# Reading substitutions at a nanobody interface

The target, a carboxypeptidase regulatory-like domain-containing protein from a Gammaproteobacteria bacterium: MFKRFLLIISLISIPSYAQELTSDITGTVSNTAGNNVSNARVVLTYEPTNSETVRVTGANGRFSFGGLKPGGPYTVSVSSADFNSEEVSNVNLVVGDTTRLNFILGSIDEVLLLLREQNV

The starting nanobody: QVQLQESGGGLVQAGGSLRLSCAASGTIFSLYRMGWYRQAPGKEREFVATITNFGNTFYADSVKGRFTISRDNAKNTVYLQMNSLKPEDTAVYYCAVRVLSEDDPYSVTAYWGQGTQVTVSS

Backbone model:
């Protein structure tokens, strides 16, 4: 039986300058033809605690994560129905900075073609 | 649905080693992040180690340099090699897999095994 304590975390002890102590990640998801990839799932993982947040790209192919804890490492993973998955690991955030990550996804057919070319 | 079964736990002396295994069924194992978590009596479940579907590994600070996570996608199995064990490593160890939800595009679903007990005596 787990006790559910709402621990009163003393957030009051942090001065107003704590609002300046976060970082952002932004970026785009596109394909090799240069088109935006909509409905891509972008998963951000803060690896020290293994916590995750998910964003979904719209028609503009953009995603954004705000108010992030500086440091890391973070991993950003992108997946979609029509294209290969991609991942960027060991992302370390600088306080007050915006890290930009732009993903270019190859089609599944392009990956199969490359594999055939390697098996000569 | 996804089912996970841990094995390899037991009683070991401090400084010793154990290797945990987690066999998965009901999913395409190679597509998903796998992880190990632990829960000591009276404490919340805590993160131990994870391995991405691309093979990148990450560890909680308390186990870095002592524990190694690995996966064998052909066997649908993830491993945790635990070296230099300490009494504070005593816990039930859980395997987990994270699956992107098909019904909610903004969520990730975790499936958990039943756990395996690790006891480290001093």

The site spans target strands carrying R41, T45, N50, E52 and E87, plus nearby loops. The binder reaches it with framework residues and all three complementarity-determining regions (CDRs). Numbering is sequential along each chain, not an antibody scheme. All structures and binding effects here are computed, not measured.

## N53L+N56Y+P105S

Binder N56 hydrogen-bonds to target E87 and S89, while binder N53 and P105 only graze the surface. Is this variant predicted to bind worse than the starting baseline?

Yes, far worse, with no reliable pose. Losing N56's hydrogen bonds may contribute.

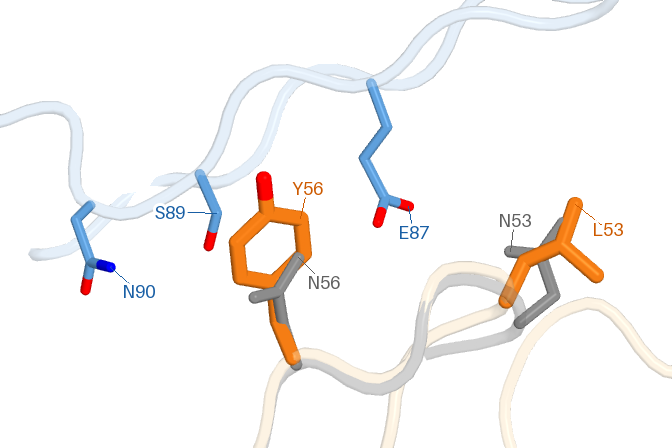
N56Y and N53L near target E87 and S89, with old side chains gray, new ones orange and target residues blue. Dashes in these pictures mark polar contacts in a single prediction; some don't hold up in repeat predictions, and the text doesn't count them.

## F58P+D104E+Y106G

Binder F58 rests against target E47 and P73, binder Y106 meets target V56, and binder D104 brushes target R41. What happens to predicted affinity?

It falls sharply, and placement becomes uncertain. Removing two aromatic rings probably costs packing, and proline may distort the backbone.

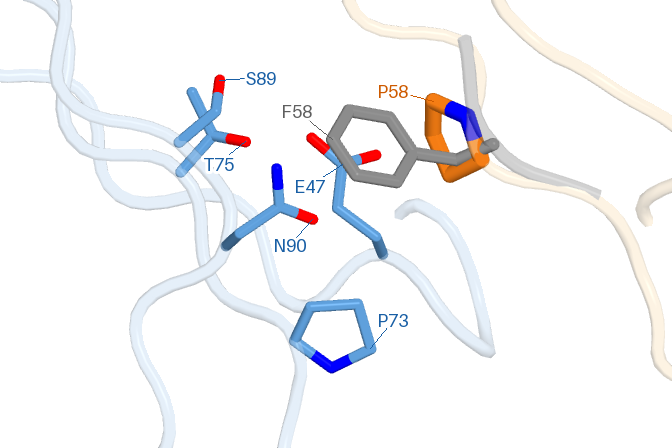
F58P near target E47 and P73.

## F54D+F58L+Y106H

Alongside binder F58 and Y106, this variant changes F54, which lies along target S85, E86 and E87. Is there any predicted benefit?

None: it is a major liability, leaving no dependable complex. Those glutamates plausibly repel aspartate.

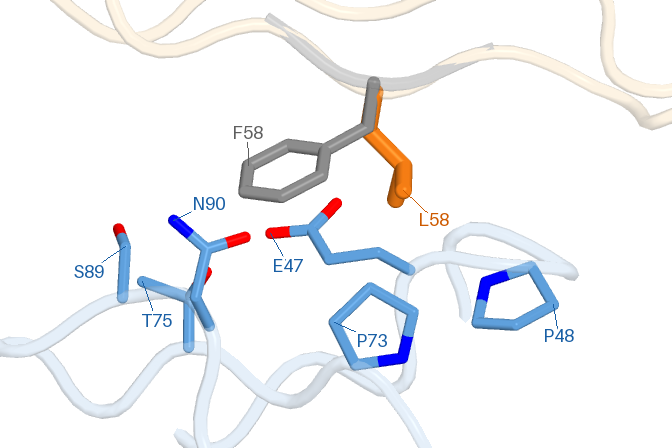
F58L near target E47, P48 and P73.

## F58N+Y106L+V108Y

Binder F58 and Y106 now change with V108, which skims target E52 and V54. Is modelled binding worse?

Yes, much worse, and no clear pose emerges. Asparagine may substitute poorly for F58's broad nonpolar face.

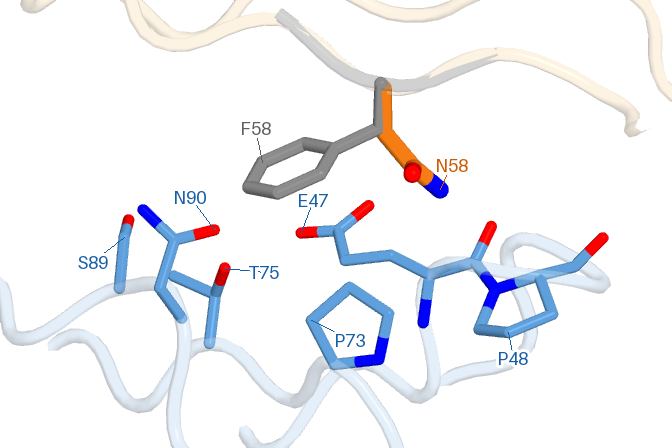
F58N near target E47, P48 and P73.

## F58R+L100V+D104N

Binder F58 changes with L100, which leans on target R41, and D104, which grazes it. How does predicted affinity respond?

It drops steeply, with no trustworthy arrangement. These repeated losses suggest F58's ring matters, although no variant isolates it.

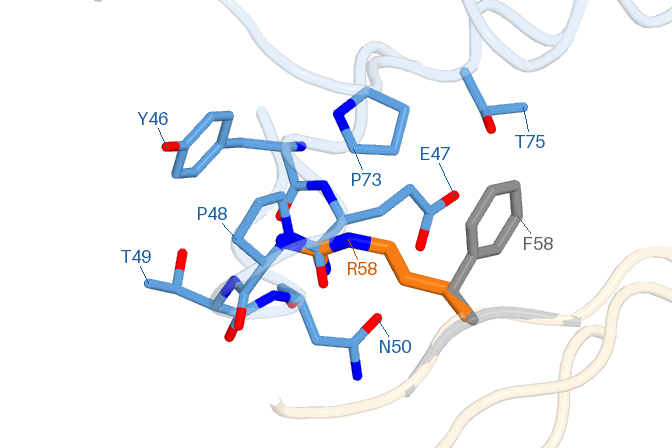
F58R near target E47, N50 and P73.

## L100I+E102Y+S107G

In CDR3, binder L100 contacts target R41, binder E102 hardly reaches it, and binder S107 brushes target V54. Does binding benefit?

Yes, the predicted benefit is large, and this becomes the baseline. Binder I100 adds contact with target S79. Binder Y102 lies against target R41, S79, S80 and A81 and hydrogen-bonds to S80's backbone. The backbones of binder Y102 and D104 bond to target R41.

Binder Y32 also gains target V43 and E52, while binder G107 makes no lasting contact and Y106 leaves target V56. Tyrosine's broad ring covering the target loop is a likely contributor, but the three substitutions share the credit.

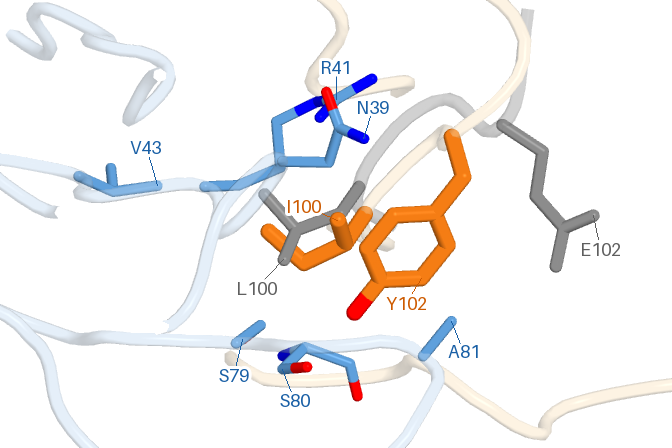
E102Y and L100I near target R41, S79, S80 and A81.

## N56K+S101D+D103Y

Binder N56 hydrogen-bonds to target E87 and S89, binder S101's backbone bonds to target R41, and binder D103 has no stable contact. Is the variant predicted to bind worse?

Yes, far worse, without a credible pose. Despite its complementary charge, lysine may be too long to reproduce asparagine's bonds.

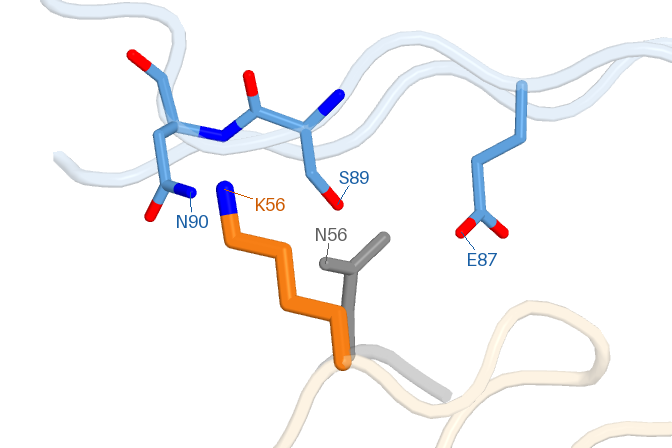
N56K near target E87 and S89.

## F29S+I100L+Y102D

Binder F29 touches target N119, while binder I100 and Y102 both cover target R41 and S79. What happens to predicted affinity?

It falls. Binder S29 and D102 make no sustained contact, and L100 keeps only target R41. Aspartate forms no salt bridge, suggesting this patch rewards packing more than charge at position 102.

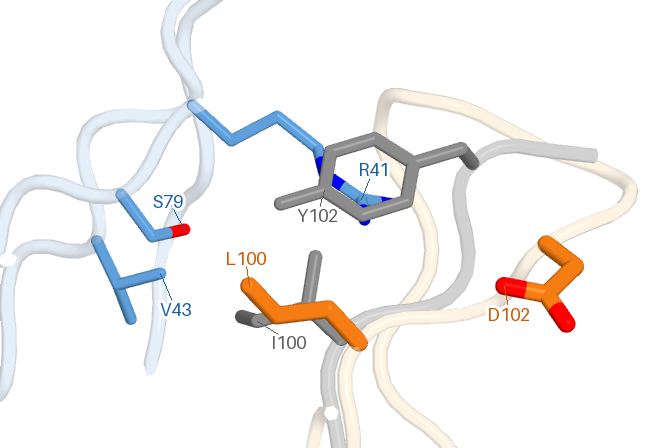
Y102D and I100L near target R41 and S79.

## S30Q+R33N+F54H+P105V

Binder R33 meets target T45 and forms a salt bridge with target E47. Binder F54 covers target S85 through E87, while binder S30 and P105 make little or no contact. Is any benefit predicted?

None: the cost is large and the pose unresolved. Short, neutral asparagine cannot keep the salt bridge, one plausible cause.

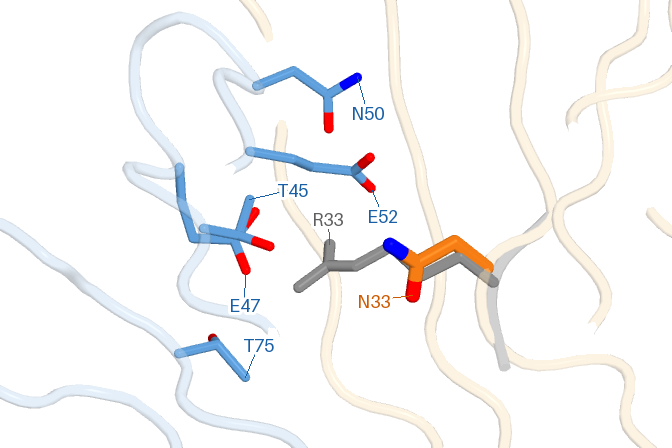
R33N near target T45 and E47.

## R33M+D104S+V108P

Binder R33 pairs with target E47, binder D104's backbone bonds to target R41, and binder V108 sits against target V54. Is modelled binding worse?

Yes, much worse, with no convincing complex. Methionine offers length without charge, and proline may reshape CDR3.

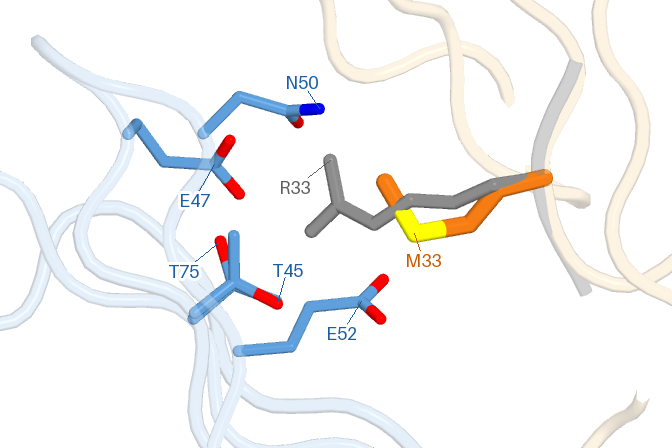
R33M near target T45 and E47.

## T52W+R98Q+Y102L

Binder T52 hydrogen-bonds to target E87, binder R98 forms a salt bridge with target E52, and binder Y102 spans target R41 and the S80 loop. Where does predicted affinity go?

Far down, and the binder cannot be placed reliably. Disturbing three separate contact patches probably removes too much support.

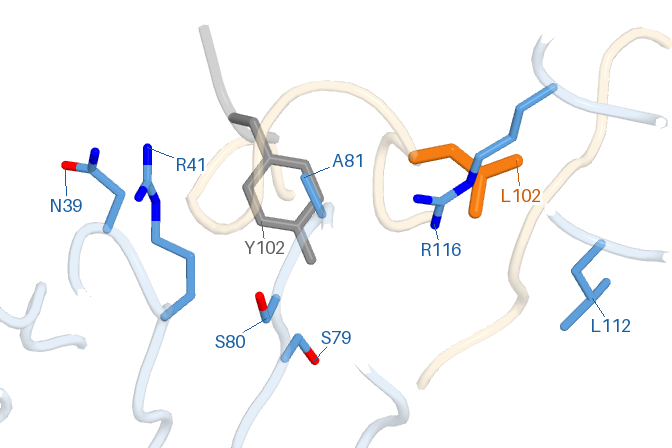
Y102L near target R41, S79, S80 and A81.

## M34E+S101D+Y106R+A110H

Binder M34 and A110 lack stable contacts, S101's backbone bonds to target R41, and binder Y106 grazes target V54. Does binding benefit?

Yes, a benefit is predicted, making this the baseline. Binder R106 still only grazes target V54, and the other new residues hold no lasting contact. In CDR1, binder S30 gains a hydrogen bond to target S85 and binder L31 meets target S77 and S79, while binder Y32 loses its contacts. The effect may be indirect, as the substituted residues' contacts do not explain it.

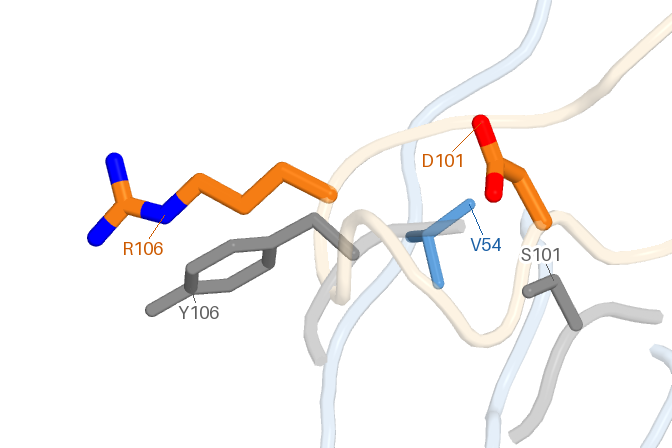
Y106R and S101D with target V54.

## T52P+N56R+V108I

Binder T52 and N56 both hydrogen-bond to target E87, and binder V108 now touches target E52. Is the variant predicted to bind worse?

Yes, far worse. Binder I108 reaches target V43, E52 and V54, but binder P52 disengages and R56 merely brushes target N90. Losing the bonds to target E87, along with the new CDR1 contacts, probably outweighs the extra packing.

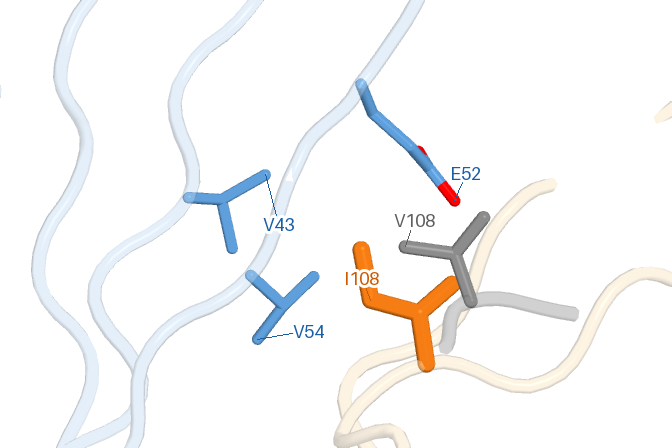
V108I near target V43, E52 and V54.

## F54L+R98Y+Y102W

Binder F54 covers target S85 through E87, binder R98 engages target T45 and E52, and binder Y102 meets target R41 and S79. What happens to predicted affinity?

It falls sharply. Binder W102 still covers its patch, but L54 retains only target E87, and binder Y98 trades the salt bridge for a hydrogen bond to target N50. Those losses seem likelier causes than tryptophan.

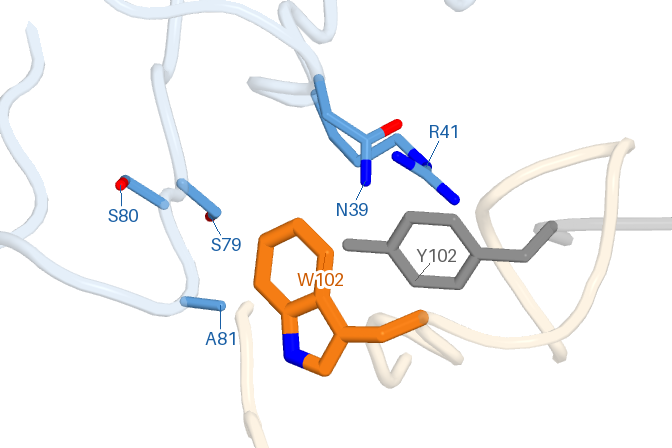
Y102W near target R41, S79, S80 and A81.

## F54R+N56M+G107V

Binder F54 and N56 both engage target E87, while binder G107 skims target V54. Is there any predicted benefit?

None: it is a severe liability, with no settled pose. Positive charge near target glutamates apparently cannot offset losing a ring and a hydrogen-bonding amide, though valine may also strain CDR3.

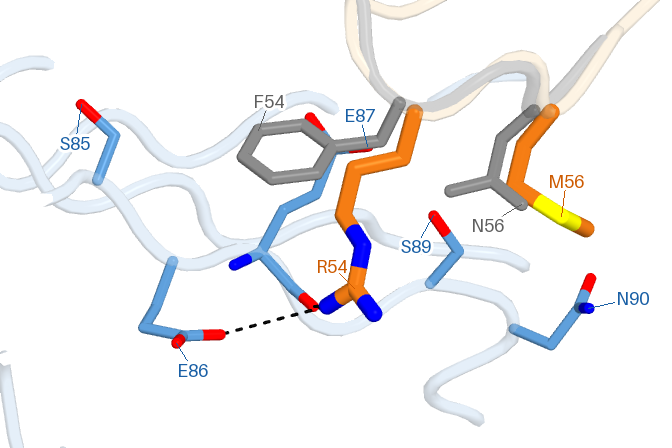
F54R and N56M near target E86, E87 and S89.

## L31F+N53K+V99A

Binder L31 lies against target S77, S79 and S85, while binder N53 and V99 have no persistent contact. Is modelled binding worse?

No, it is predicted to bind better and becomes the baseline. Binder F31 and A99 make no stable contact, and K53 only grazes target S85. Binder Y32 regains target V43 and E52, and binder R33 gains a hydrogen bond to target T45. A repositioned CDR1 may explain the gain, despite some lost contacts.

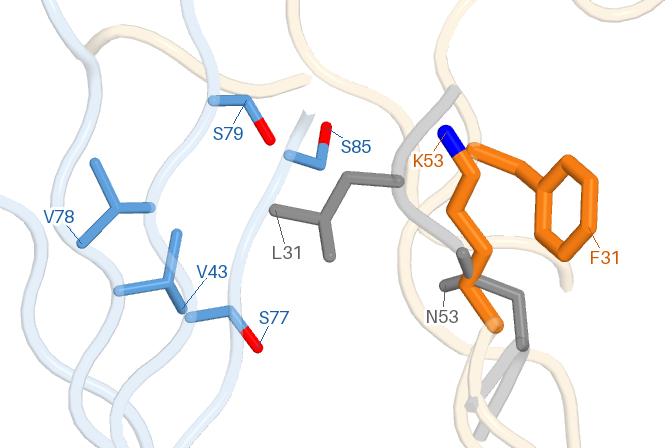
L31F and N53K with target S77, S79 and S85.

## What this target wants

The best design, predicted to bind far better than the start, carries L31F+M34E+N53K+V99A+L100I+S101D+E102Y+Y106R+S107G+A110H.

Its sequence: QVQLQESGGGLVQAGGSLRLSCAASGTIFSFYREGWYRQAPGKEREFVATITKFGNTFYADSVKGRFTISRDNAKNTVYLQMNSLKPEDTAVYYCAVRAIDYDDPRGVTHYWGQGTQVTVSS

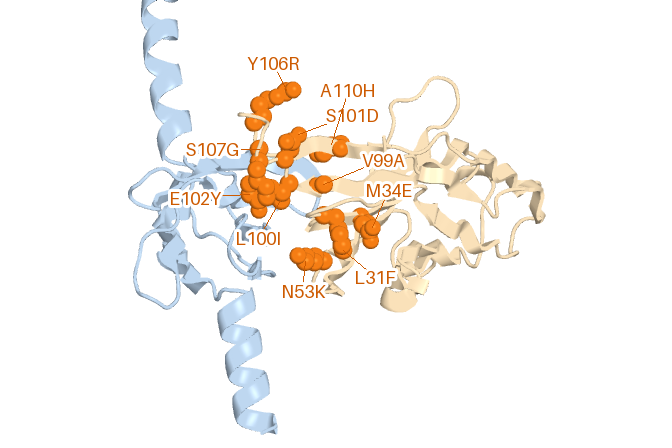
The final complex, with the target pale blue, the binder pale orange and substituted side chains as orange spheres.

The predictions favor arginines at binder positions 33 and 98, paired with target E47 and E52, and small polar residues at binder 52 and 56, hydrogen-bonded to target E87. They also favor rings: binder F54 along target S85 through E87, binder F58 against target E47, binder Y32 at target V43 and E52, and framework Y37 and F47 around target N50.

At target R41, they favor packing from binder I100 and an aromatic residue at 102, with backbone hydrogen bonds from binder positions 101, 102 and 104.

They disfavor removing those salt bridges or trading these rings and short hydrogen-bonding groups for charge alone. Because substitutions always come in groups, each preference is an inference, but every improved variant leaves binder R33, T52, F54, N56, F58 and R98 intact.